Student: An arginine juts from a helix of this target, amid hydrophobic side chains and with a lysine one turn away. The protein is the omega subunit of DNA-directed RNA polymerase from Planctomycetota.

Its sequence is: MNYKSLDTLINQVGGPLRLTTLIISRARQLTKKAEPYIETEIDDPVEIAFAELMQNKIMLNDEEKK

The starting antibody Fv is: VH: QVQLVQSGAEVKKPGASVKVSCKASGYNISRSFLSWVRQAPGQGLEWMGWIYSRFGLLSYNQKLQGRVTMTTDTSTSTAYMELRSLRSDDTAVYYCARHGDGDLDSLAYWGQGTLVTVSS VL: DIVMTQSPDSLAVSLGERATINCKSSQSLHDDDNDDDDLTWYQQKPGQPPKLLIYWADDRASGVPDRFSGSGSGTDFTLTISSLQAEDVAVYYCQSFHDLSLTFGQGTKLEIK

Predicted starting complex, target first:
């Protein structure tokens, strides 16, 4: 497994709050039996979400903040 | 089976800090969300924050004004909550609680609680 | 900030009768992505930590008796105990998940009438 640094992922998504929101939202979908966007042996929903982000399979909805 | 065993009761003076420990067994502490929740005597529950330490994910209750720090030590399977600049209204039972698998909505497993008394 | 308000603050119900506890959030708890509501119910008996009863508004946790049920959506939620048992005397809390934060209601004390 190829780890990007946490700082790299934070910059990619546009901030630590945005990263946390994205990962948590996706992990919840996976817990509710959504199919992973990647082929994986990983069973931890949060780890799957990070792997999906590292492979550019997920992104935040870019609606403006209030 | 999941168990959370907390450190013993503490008595502190205003202005001091307290660090409560929560030893986890029956699961990998770094691969689950863990919250800290407190309850003042005769009062309701107040969420303090959660941590998912494997990936450095955190959320704190902003009403605690940055006085709370949560950490884990994976080698001892122990989580810690430190509350600084204690006031008398910080007197409470402090709980650690593990979230359900992949679920941030609910607190499925609770420690026995740690009474922290802040008195002058 | 989200505010969680329970009603009533306390109630007394006869054994075998139905108890109803309401919870209202100041903002919708509906999660469009998962088509669920981020509302949880807990039971707390004196001297004990809280115990998880209901998650996602209407899903019973493992080991929770059938007489406990949750309902509602959006901002208005209900915990129902269909036939009150003596061991159900407790304080009940609702709890929201919103903006990565958890917020508890003030609690409802349930007693035997």

How do they meet?

Tutor: Every structure and binding change here is a computed prediction, not a measurement. Numbering is sequential along each chain; binder residues carry HC or LC, for heavy or light chain, and unlabelled residues are the target's. That arginine, Arg28, pairs with HC Asp105, LC Asp31 and LC Asp38, while the lysine, Lys32, pairs with LC Asp36. Hydrophobic binder residues cover Thr20, Ile24, Val46 and Phe50, and HC arginines reach Asp43 and Glu47.

Student: How does a variant with HC p.Leu104Ile and LC p.Asp37Asn bind, compared with the start?

Tutor: About equally, by prediction, so the start remains the current lead. In CDR-H3, HC Leu104 rests on Ile24; isoleucine only grazes it, but LC Phe97 now packs there, perhaps compensating. LC position 37 has no lasting contact either way.

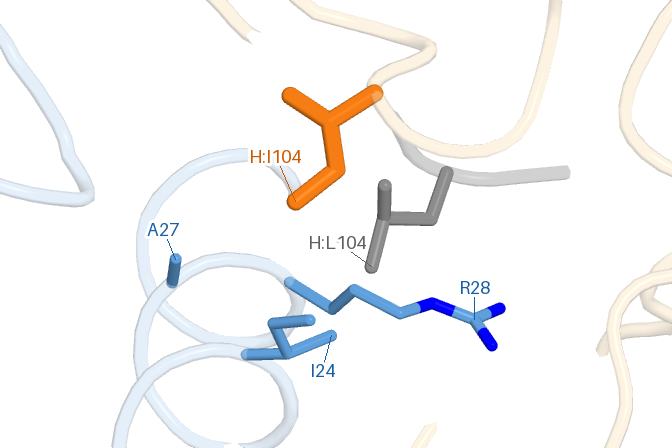
HC p.Leu104Ile near Ile24, Ala27 and Arg28, with the old side chain gray, the new one orange and target residues blue. Here and below, any dashes link polar atoms that lie close in one sampled model; the description keeps to bonds found in a majority of the models.

Student: Would you expect HC p.Arg54Thr to loosen the hold?

Tutor: No, the predicted hold is essentially unchanged. This CDR-H2 residue gives up its salt bridge to Glu47, but HC Arg31 picks one up, so a neighbour can apparently supply the charge.

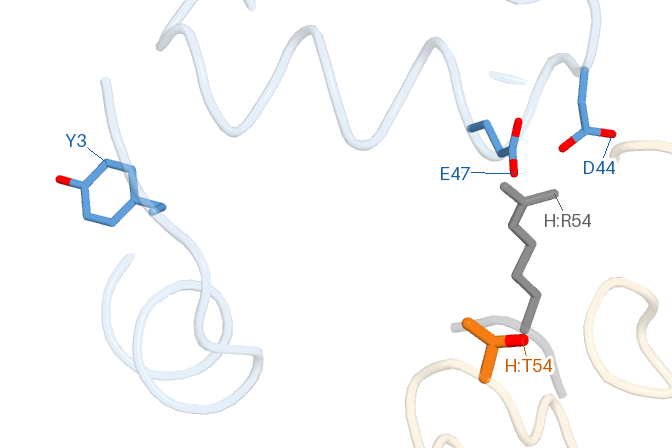
HC p.Arg54Thr with Asp44 and Glu47.

Student: Does HC p.Tyr52Glu improve complementarity?

Tutor: No, modelled binding stays about level. The CDR-H2 tyrosine hydrogen-bonds to Asp44 and lies against Val46; glutamate does neither, and the HC Arg54 bridge to Glu47 goes too. New contacts, HC Leu57 with Thr20 and LC Asp31 with Lys32, may offset that.

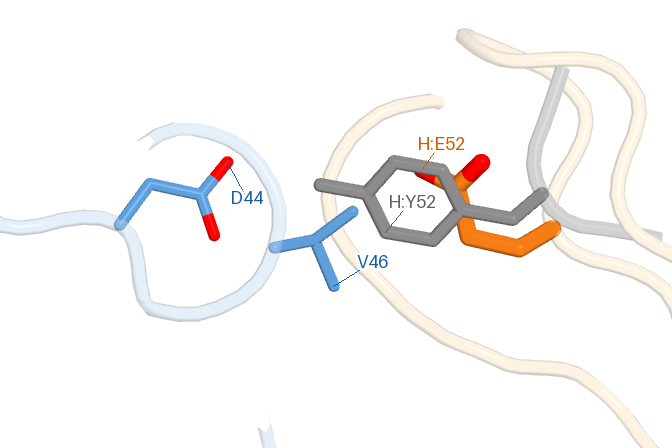
HC p.Tyr52Glu beside Asp44 and Val46.

Student: Do HC p.Phe33Tyr, p.Tyr52Asp and p.Leu57Phe weaken or strengthen the association?

Tutor: They weaken it greatly in the prediction, leaving no reliable pose. The original residues cover Ile24, Val46 and Phe50. Adding a hydroxyl, a charge and bulk together may spoil that hydrophobic fit, but no single mutation can be blamed.

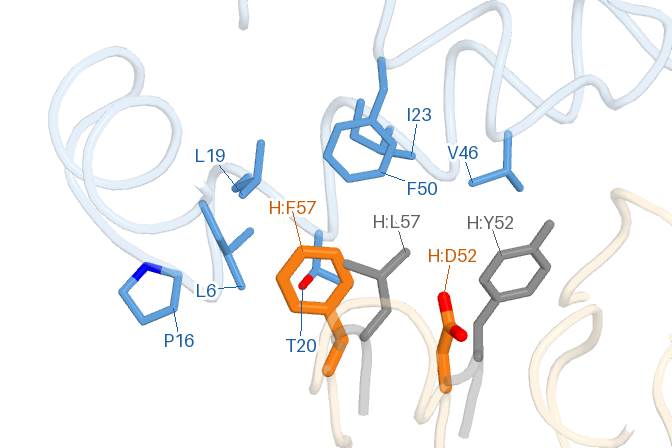
HC p.Leu57Phe and p.Tyr52Asp near Thr20, Ile23, Val46 and Phe50.

Student: Where does the variant with HC p.Arg31Gln, p.Tyr52His and p.Phe55Met stand?

Tutor: Far behind the current lead in predicted binding, and its placement is too uncertain to read contacts. HC Arg31 pairs with Asp43 in the lead, and HC Phe55 lies over Val46, Glu47 and Phe50. Losing that charge and both large rings may be too much at once.

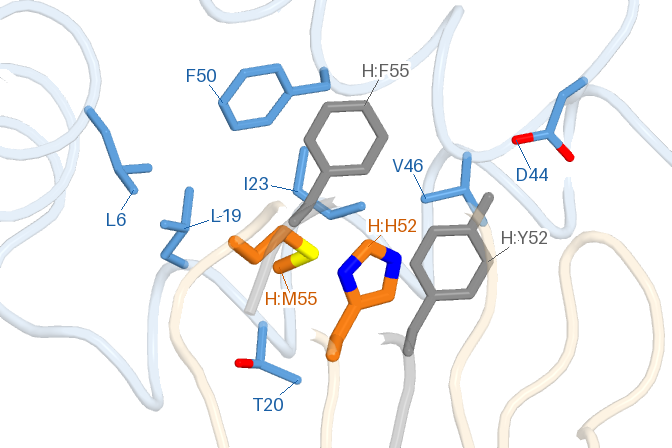
HC p.Phe55Met and p.Tyr52His near Asp44, Val46 and Phe50.

Student: How does HC p.Gly102Lys alter recognition?

Tutor: Predicted recognition improves greatly, making this the current lead. The CDR-H3 glycine only brushes Ala27, Arg28 and Thr31. With lysine, a backbone hydrogen bond forms to Thr31, and LC Asp31 and LC Asp38 gain salt bridges to Lys32. Replacing flexible glycine may settle the loop and seat the whole Fv better.

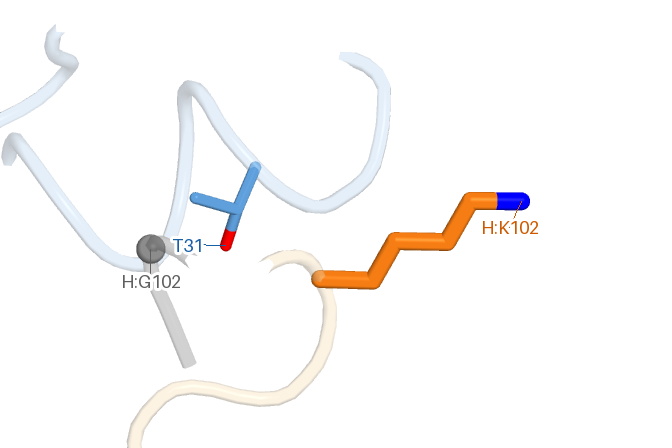
HC p.Gly102Lys beside Thr31, with the old binder laid onto the new pose.

Student: Describe binding with HC p.Lys102Glu and p.Leu104Ile.

Tutor: It is computed to be much like the current lead's. The Thr31 hydrogen bond and the new Lys32 bridges disappear, while HC Arg31 pairs with Asp43 and Asp44. HC Ile104 keeps the leucine's packing on Ala27 and Arg28, though not Thr31. With charge reversal tolerated, having a side chain at HC 102 may matter more than its charge.

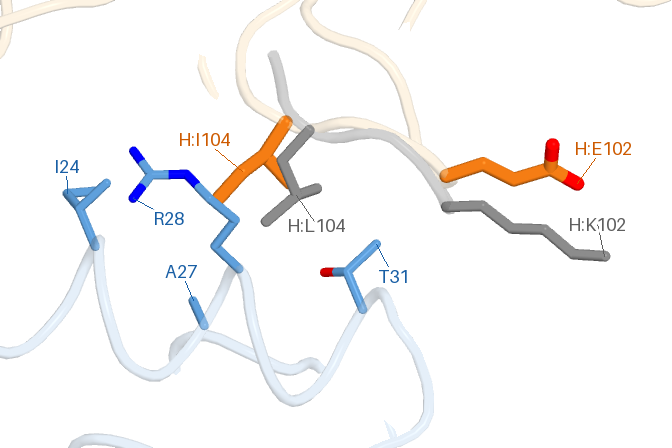
HC p.Lys102Glu and p.Leu104Ile near Ala27, Arg28 and Thr31.

Student: Would HC p.Phe33Leu, HC p.Phe55Arg and LC p.Asn34Phe loosen the hold?

Tutor: No, they are predicted to tighten it, and all are carried into the current lead. HC Leu33, in CDR-H1, keeps Ile24 but leaves Val46. HC Arg55 bridges to Glu47 while still lying against Phe50. In CDR-L1, LC Phe34 spreads over Gln29, Lys32 and Ala34, where asparagine meets only Lys32. HC Tyr52 also gains a hydrogen bond to Glu47, although HC Lys102 loses its bond to Thr31. The credit belongs to the set.

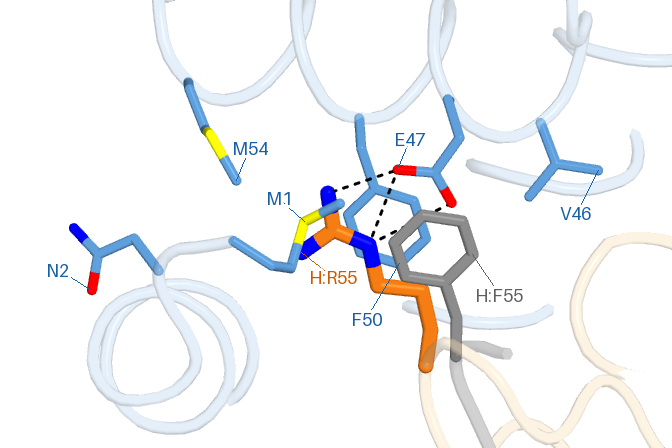
HC p.Phe55Arg with Val46, Glu47 and Phe50.

Student: Do HC p.Arg31Ser, HC p.Arg55Phe and LC p.Asp37Asn improve complementarity?

Tutor: No, predicted binding hardly moves. HC 31 merely skims Asp44 before and after, and LC 37 stays out of steady contact. HC Phe55 trades the Glu47 salt bridge for packing on Val46 and Glu47, still touching Phe50. That suggests the arginine alone does not account for the previous gain.

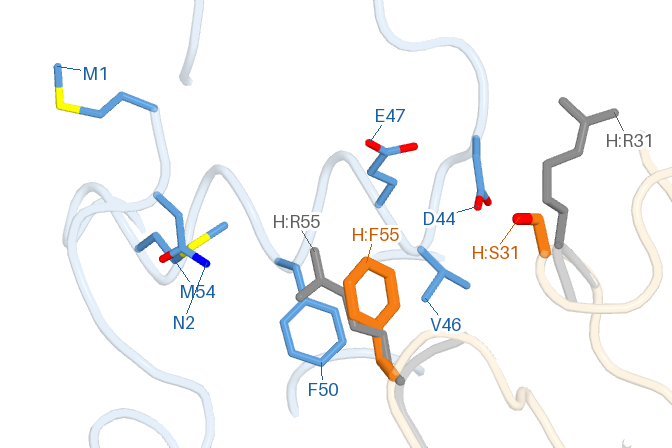
HC p.Arg55Phe and p.Arg31Ser near Asp44, Val46, Glu47 and Phe50.

Student: Does HC p.Asn28Asp weaken or strengthen the association?

Tutor: Neither, according to the model. This CDR-H1 position makes no steady contact with either side chain, so the added charge probably has nothing to act on.

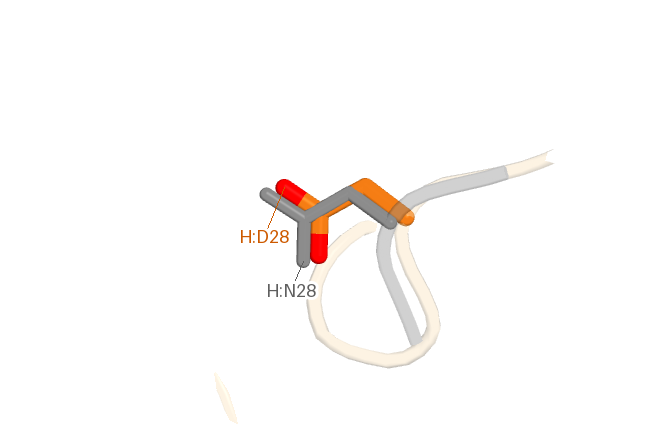
HC p.Asn28Asp, with no target residue close enough to draw.

Student: Where do HC p.Leu104Asn and LC p.Asp31Asn leave the design?

Tutor: Far behind the current lead, in the prediction. HC Leu104 nestles against Ala27, Arg28 and Thr31, whereas polar asparagine makes only glancing contacts. LC Asn31 loses the salt bridge to Lys32. Both packing and charge pairing suffer on the same helix, and their shares cannot be separated.

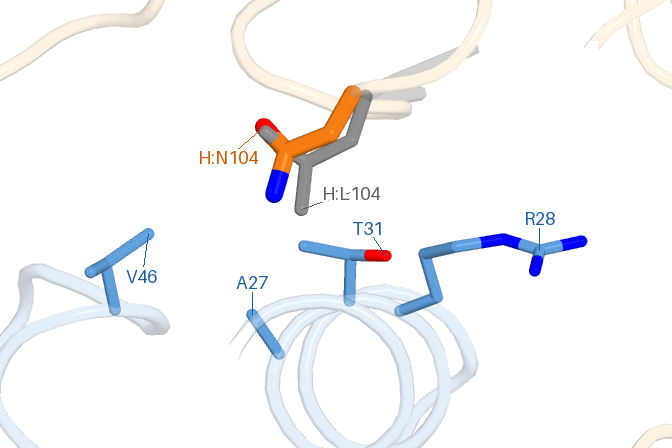
HC p.Leu104Asn near Ala27, Arg28, Thr31 and Val46.

Student: How do HC p.Tyr52Asn and LC p.Asp38Thr alter recognition?

Tutor: It is predicted to worsen. The shorter HC Asn52 loses the hydrogen bonds to Asp44 and Glu47 and scarcely reaches Val46. LC Thr38, in CDR-L1, cannot keep the salt bridges to Arg28 and Lys32. The earlier lead tolerates losing this tyrosine, so I would not assume it explains the drop.

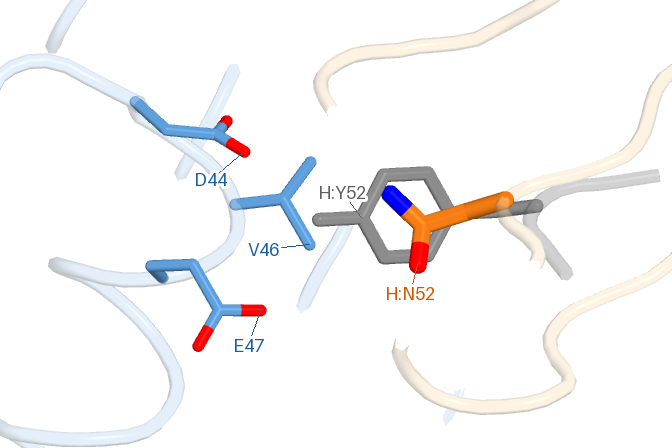
HC p.Tyr52Asn with Asp44, Val46 and Glu47.

Student: How does the variant with HC p.Leu33Thr and LC p.Phe97Leu bind?

Tutor: More weakly than the current lead, as modelled. Both original residues press on Ile24, from CDR-H1 and CDR-L3, and neither smaller replacement does. Uncovering that hydrophobic side chain is the likely cost.

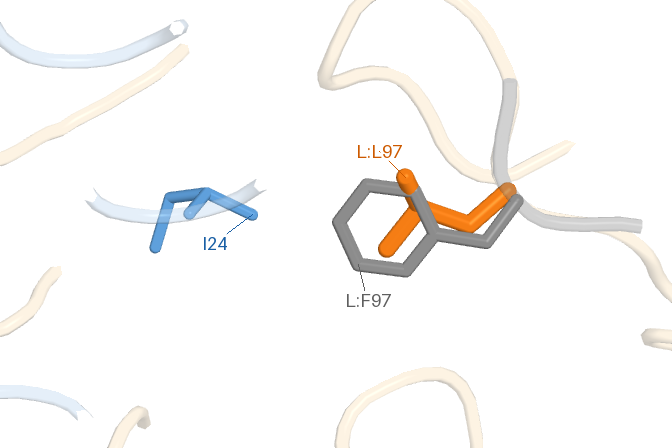
LC p.Phe97Leu beside Ile24.

Student: Would you expect HC p.Gly100Tyr and LC p.Asp36Val to loosen the hold?

Tutor: No, the computed hold tightens, and both join the current lead. LC Val36, in CDR-L1, gives up a salt bridge to Lys32 but still packs against it. HC 100 has no steady target contact before or after, so the contacts do not explain the gain. Replacing another CDR-H3 glycine might stiffen the loop, but that is conjecture.

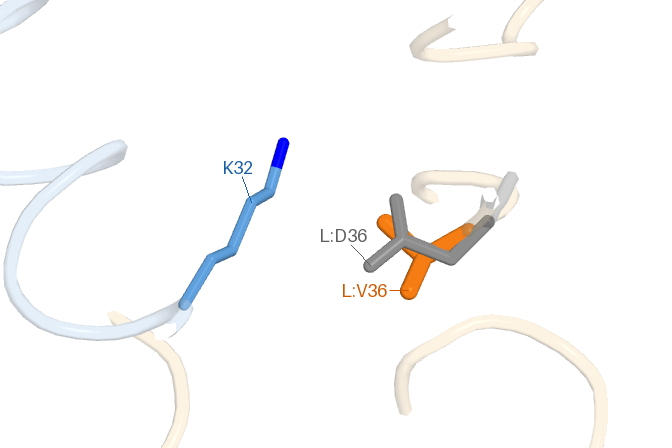
LC p.Asp36Val beside Lys32.

Student: Do HC p.Arg31Lys and LC p.Asp38Asn improve the fit?

Tutor: No, expected binding is about the same. HC Lys31 skims Asp44, as arginine does. LC Asn38 exchanges salt bridges with Arg28 and Lys32 for a hydrogen bond to Lys32. A neutral polar group seems sufficient, perhaps because other aspartates still serve both charges.

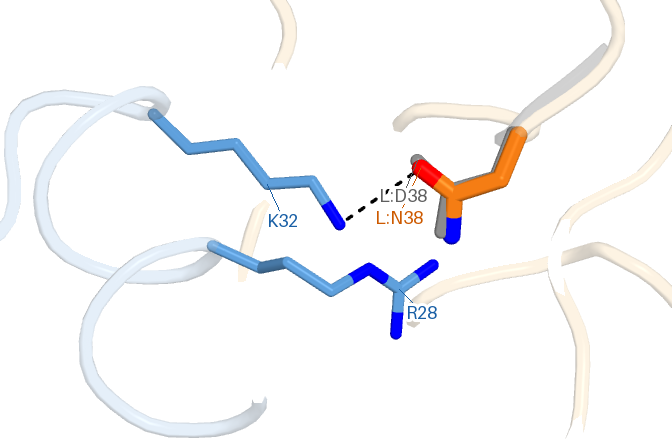
LC p.Asp38Asn with Arg28 and Lys32.

Student: Do HC p.Leu33Asp and p.Leu57Ile weaken or strengthen the association?

Tutor: They sharply weaken the predicted association, and no trustworthy pose emerges. In the lead, HC Leu33 covers Ile24, and HC Leu57, in CDR-H2, covers Ile23 and Phe50. Burying a carboxylate against Ile24 is the more obvious suspect, though isoleucine's different branching could contribute.

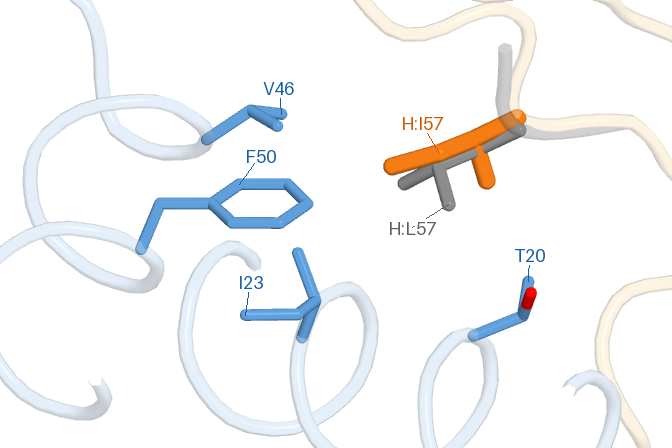
HC p.Leu57Ile near Ile23, Val46 and Phe50, with the variant laid onto the earlier design's pose.

Student: Where does LC p.Phe34Tyr stand?

Tutor: Roughly level with the current lead in predicted binding. Either ring lies across Gln29, Lys32 and Ala34, and the hydroxyl appears to add little.

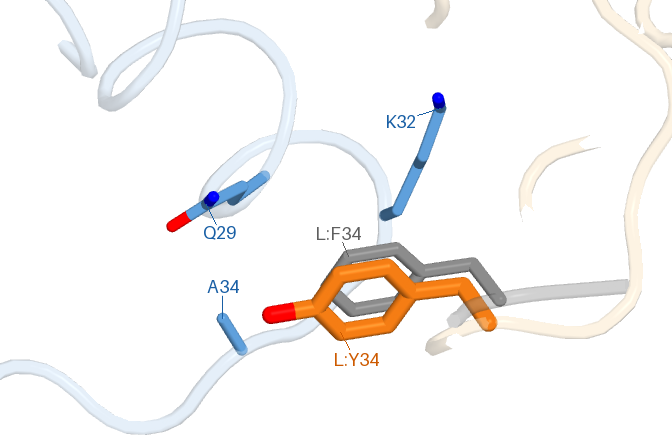
LC p.Phe34Tyr against Gln29, Lys32 and Ala34.

Student: How do HC p.Arg54His, LC p.Phe34Gln and LC p.Asp38His alter recognition?

Tutor: Modelled recognition worsens. HC His54 loses the Glu47 salt bridge. LC Gln34 hydrogen-bonds to the Gln29 backbone but leaves Lys32 and Ala34. LC His38 hydrogen-bonds to Arg28 in place of the aspartate's salt bridges, and LC Asp31 also lets go of Lys32. The new bonds apparently cannot repay the lost packing and charge pairing.

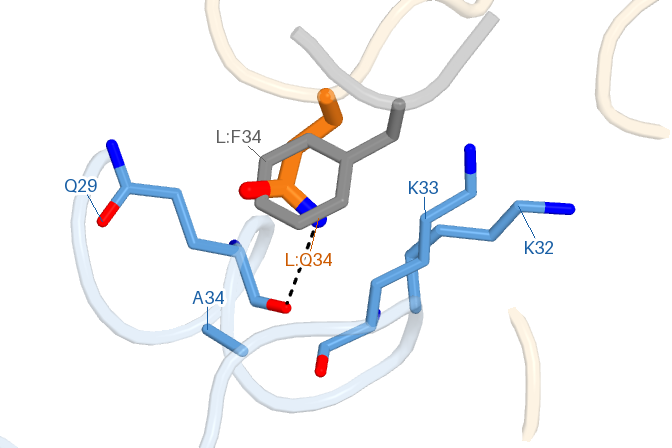
LC p.Phe34Gln near Gln29, Lys32 and Ala34.

Student: Which design comes out best?

Tutor: The one carrying HC p.Phe33Leu, p.Phe55Arg, p.Gly100Tyr and p.Gly102Lys with LC p.Asn34Phe and p.Asp36Val. It is predicted to bind far better than the start, with a confidently modelled interface.

Its sequence is: VH: QVQLVQSGAEVKKPGASVKVSCKASGYNISRSLLSWVRQAPGQGLEWMGWIYSRRGLLSYNQKLQGRVTMTTDTSTSTAYMELRSLRSDDTAVYYCARHYDKDLDSLAYWGQGTLVTVSS VL: DIVMTQSPDSLAVSLGERATINCKSSQSLHDDDFDVDDLTWYQQKPGQPPKLLIYWADDRASGVPDRFSGSGSGTDFTLTISSLQAEDVAVYYCQSFHDLSLTFGQGTKLEIK

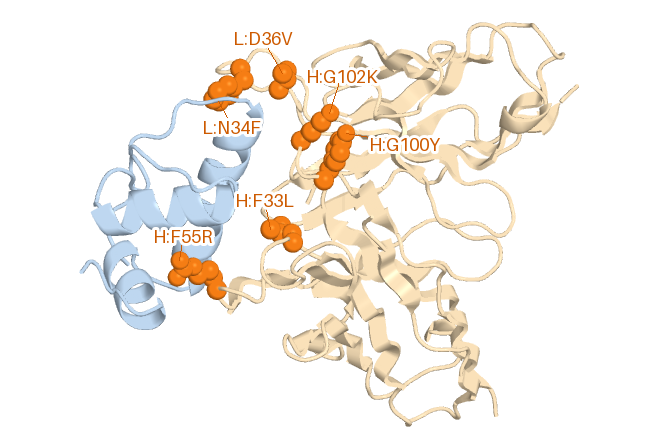
The final complex, with the target pale blue, the binder pale orange and side chains that differ from the start as orange spheres.

Student: What does this target want from a binder?

Tutor: The predictions favor hydrophobic cover flanked by matching charges. Ile24 is enclosed by HC Leu33, HC Trp50, LC Phe97 and LC Leu100, while HC Leu57 covers Ile23 and Phe50. HC 104 suits leucine or isoleucine against Ala27 and Arg28, and LC 34 an aromatic ring over Lys32. HC Asp105, LC Asp31 and LC Asp38 answer Arg28 and Lys32, though LC 38 tolerates asparagine and LC 36 does well as valine.

On the acidic side, HC Tyr52, HC Arg54 and HC Arg55 engage Glu47, each replaceable in some setting, with phenylalanine also suiting HC 55. The clearest single predicted gain comes from replacing glycine with lysine at HC 102.

The predictions discourage polar residues at HC 33 or HC 104, thinning the cover on Ile24, and stripping several charged or aromatic contacts together, although those warnings all come from combined mutations.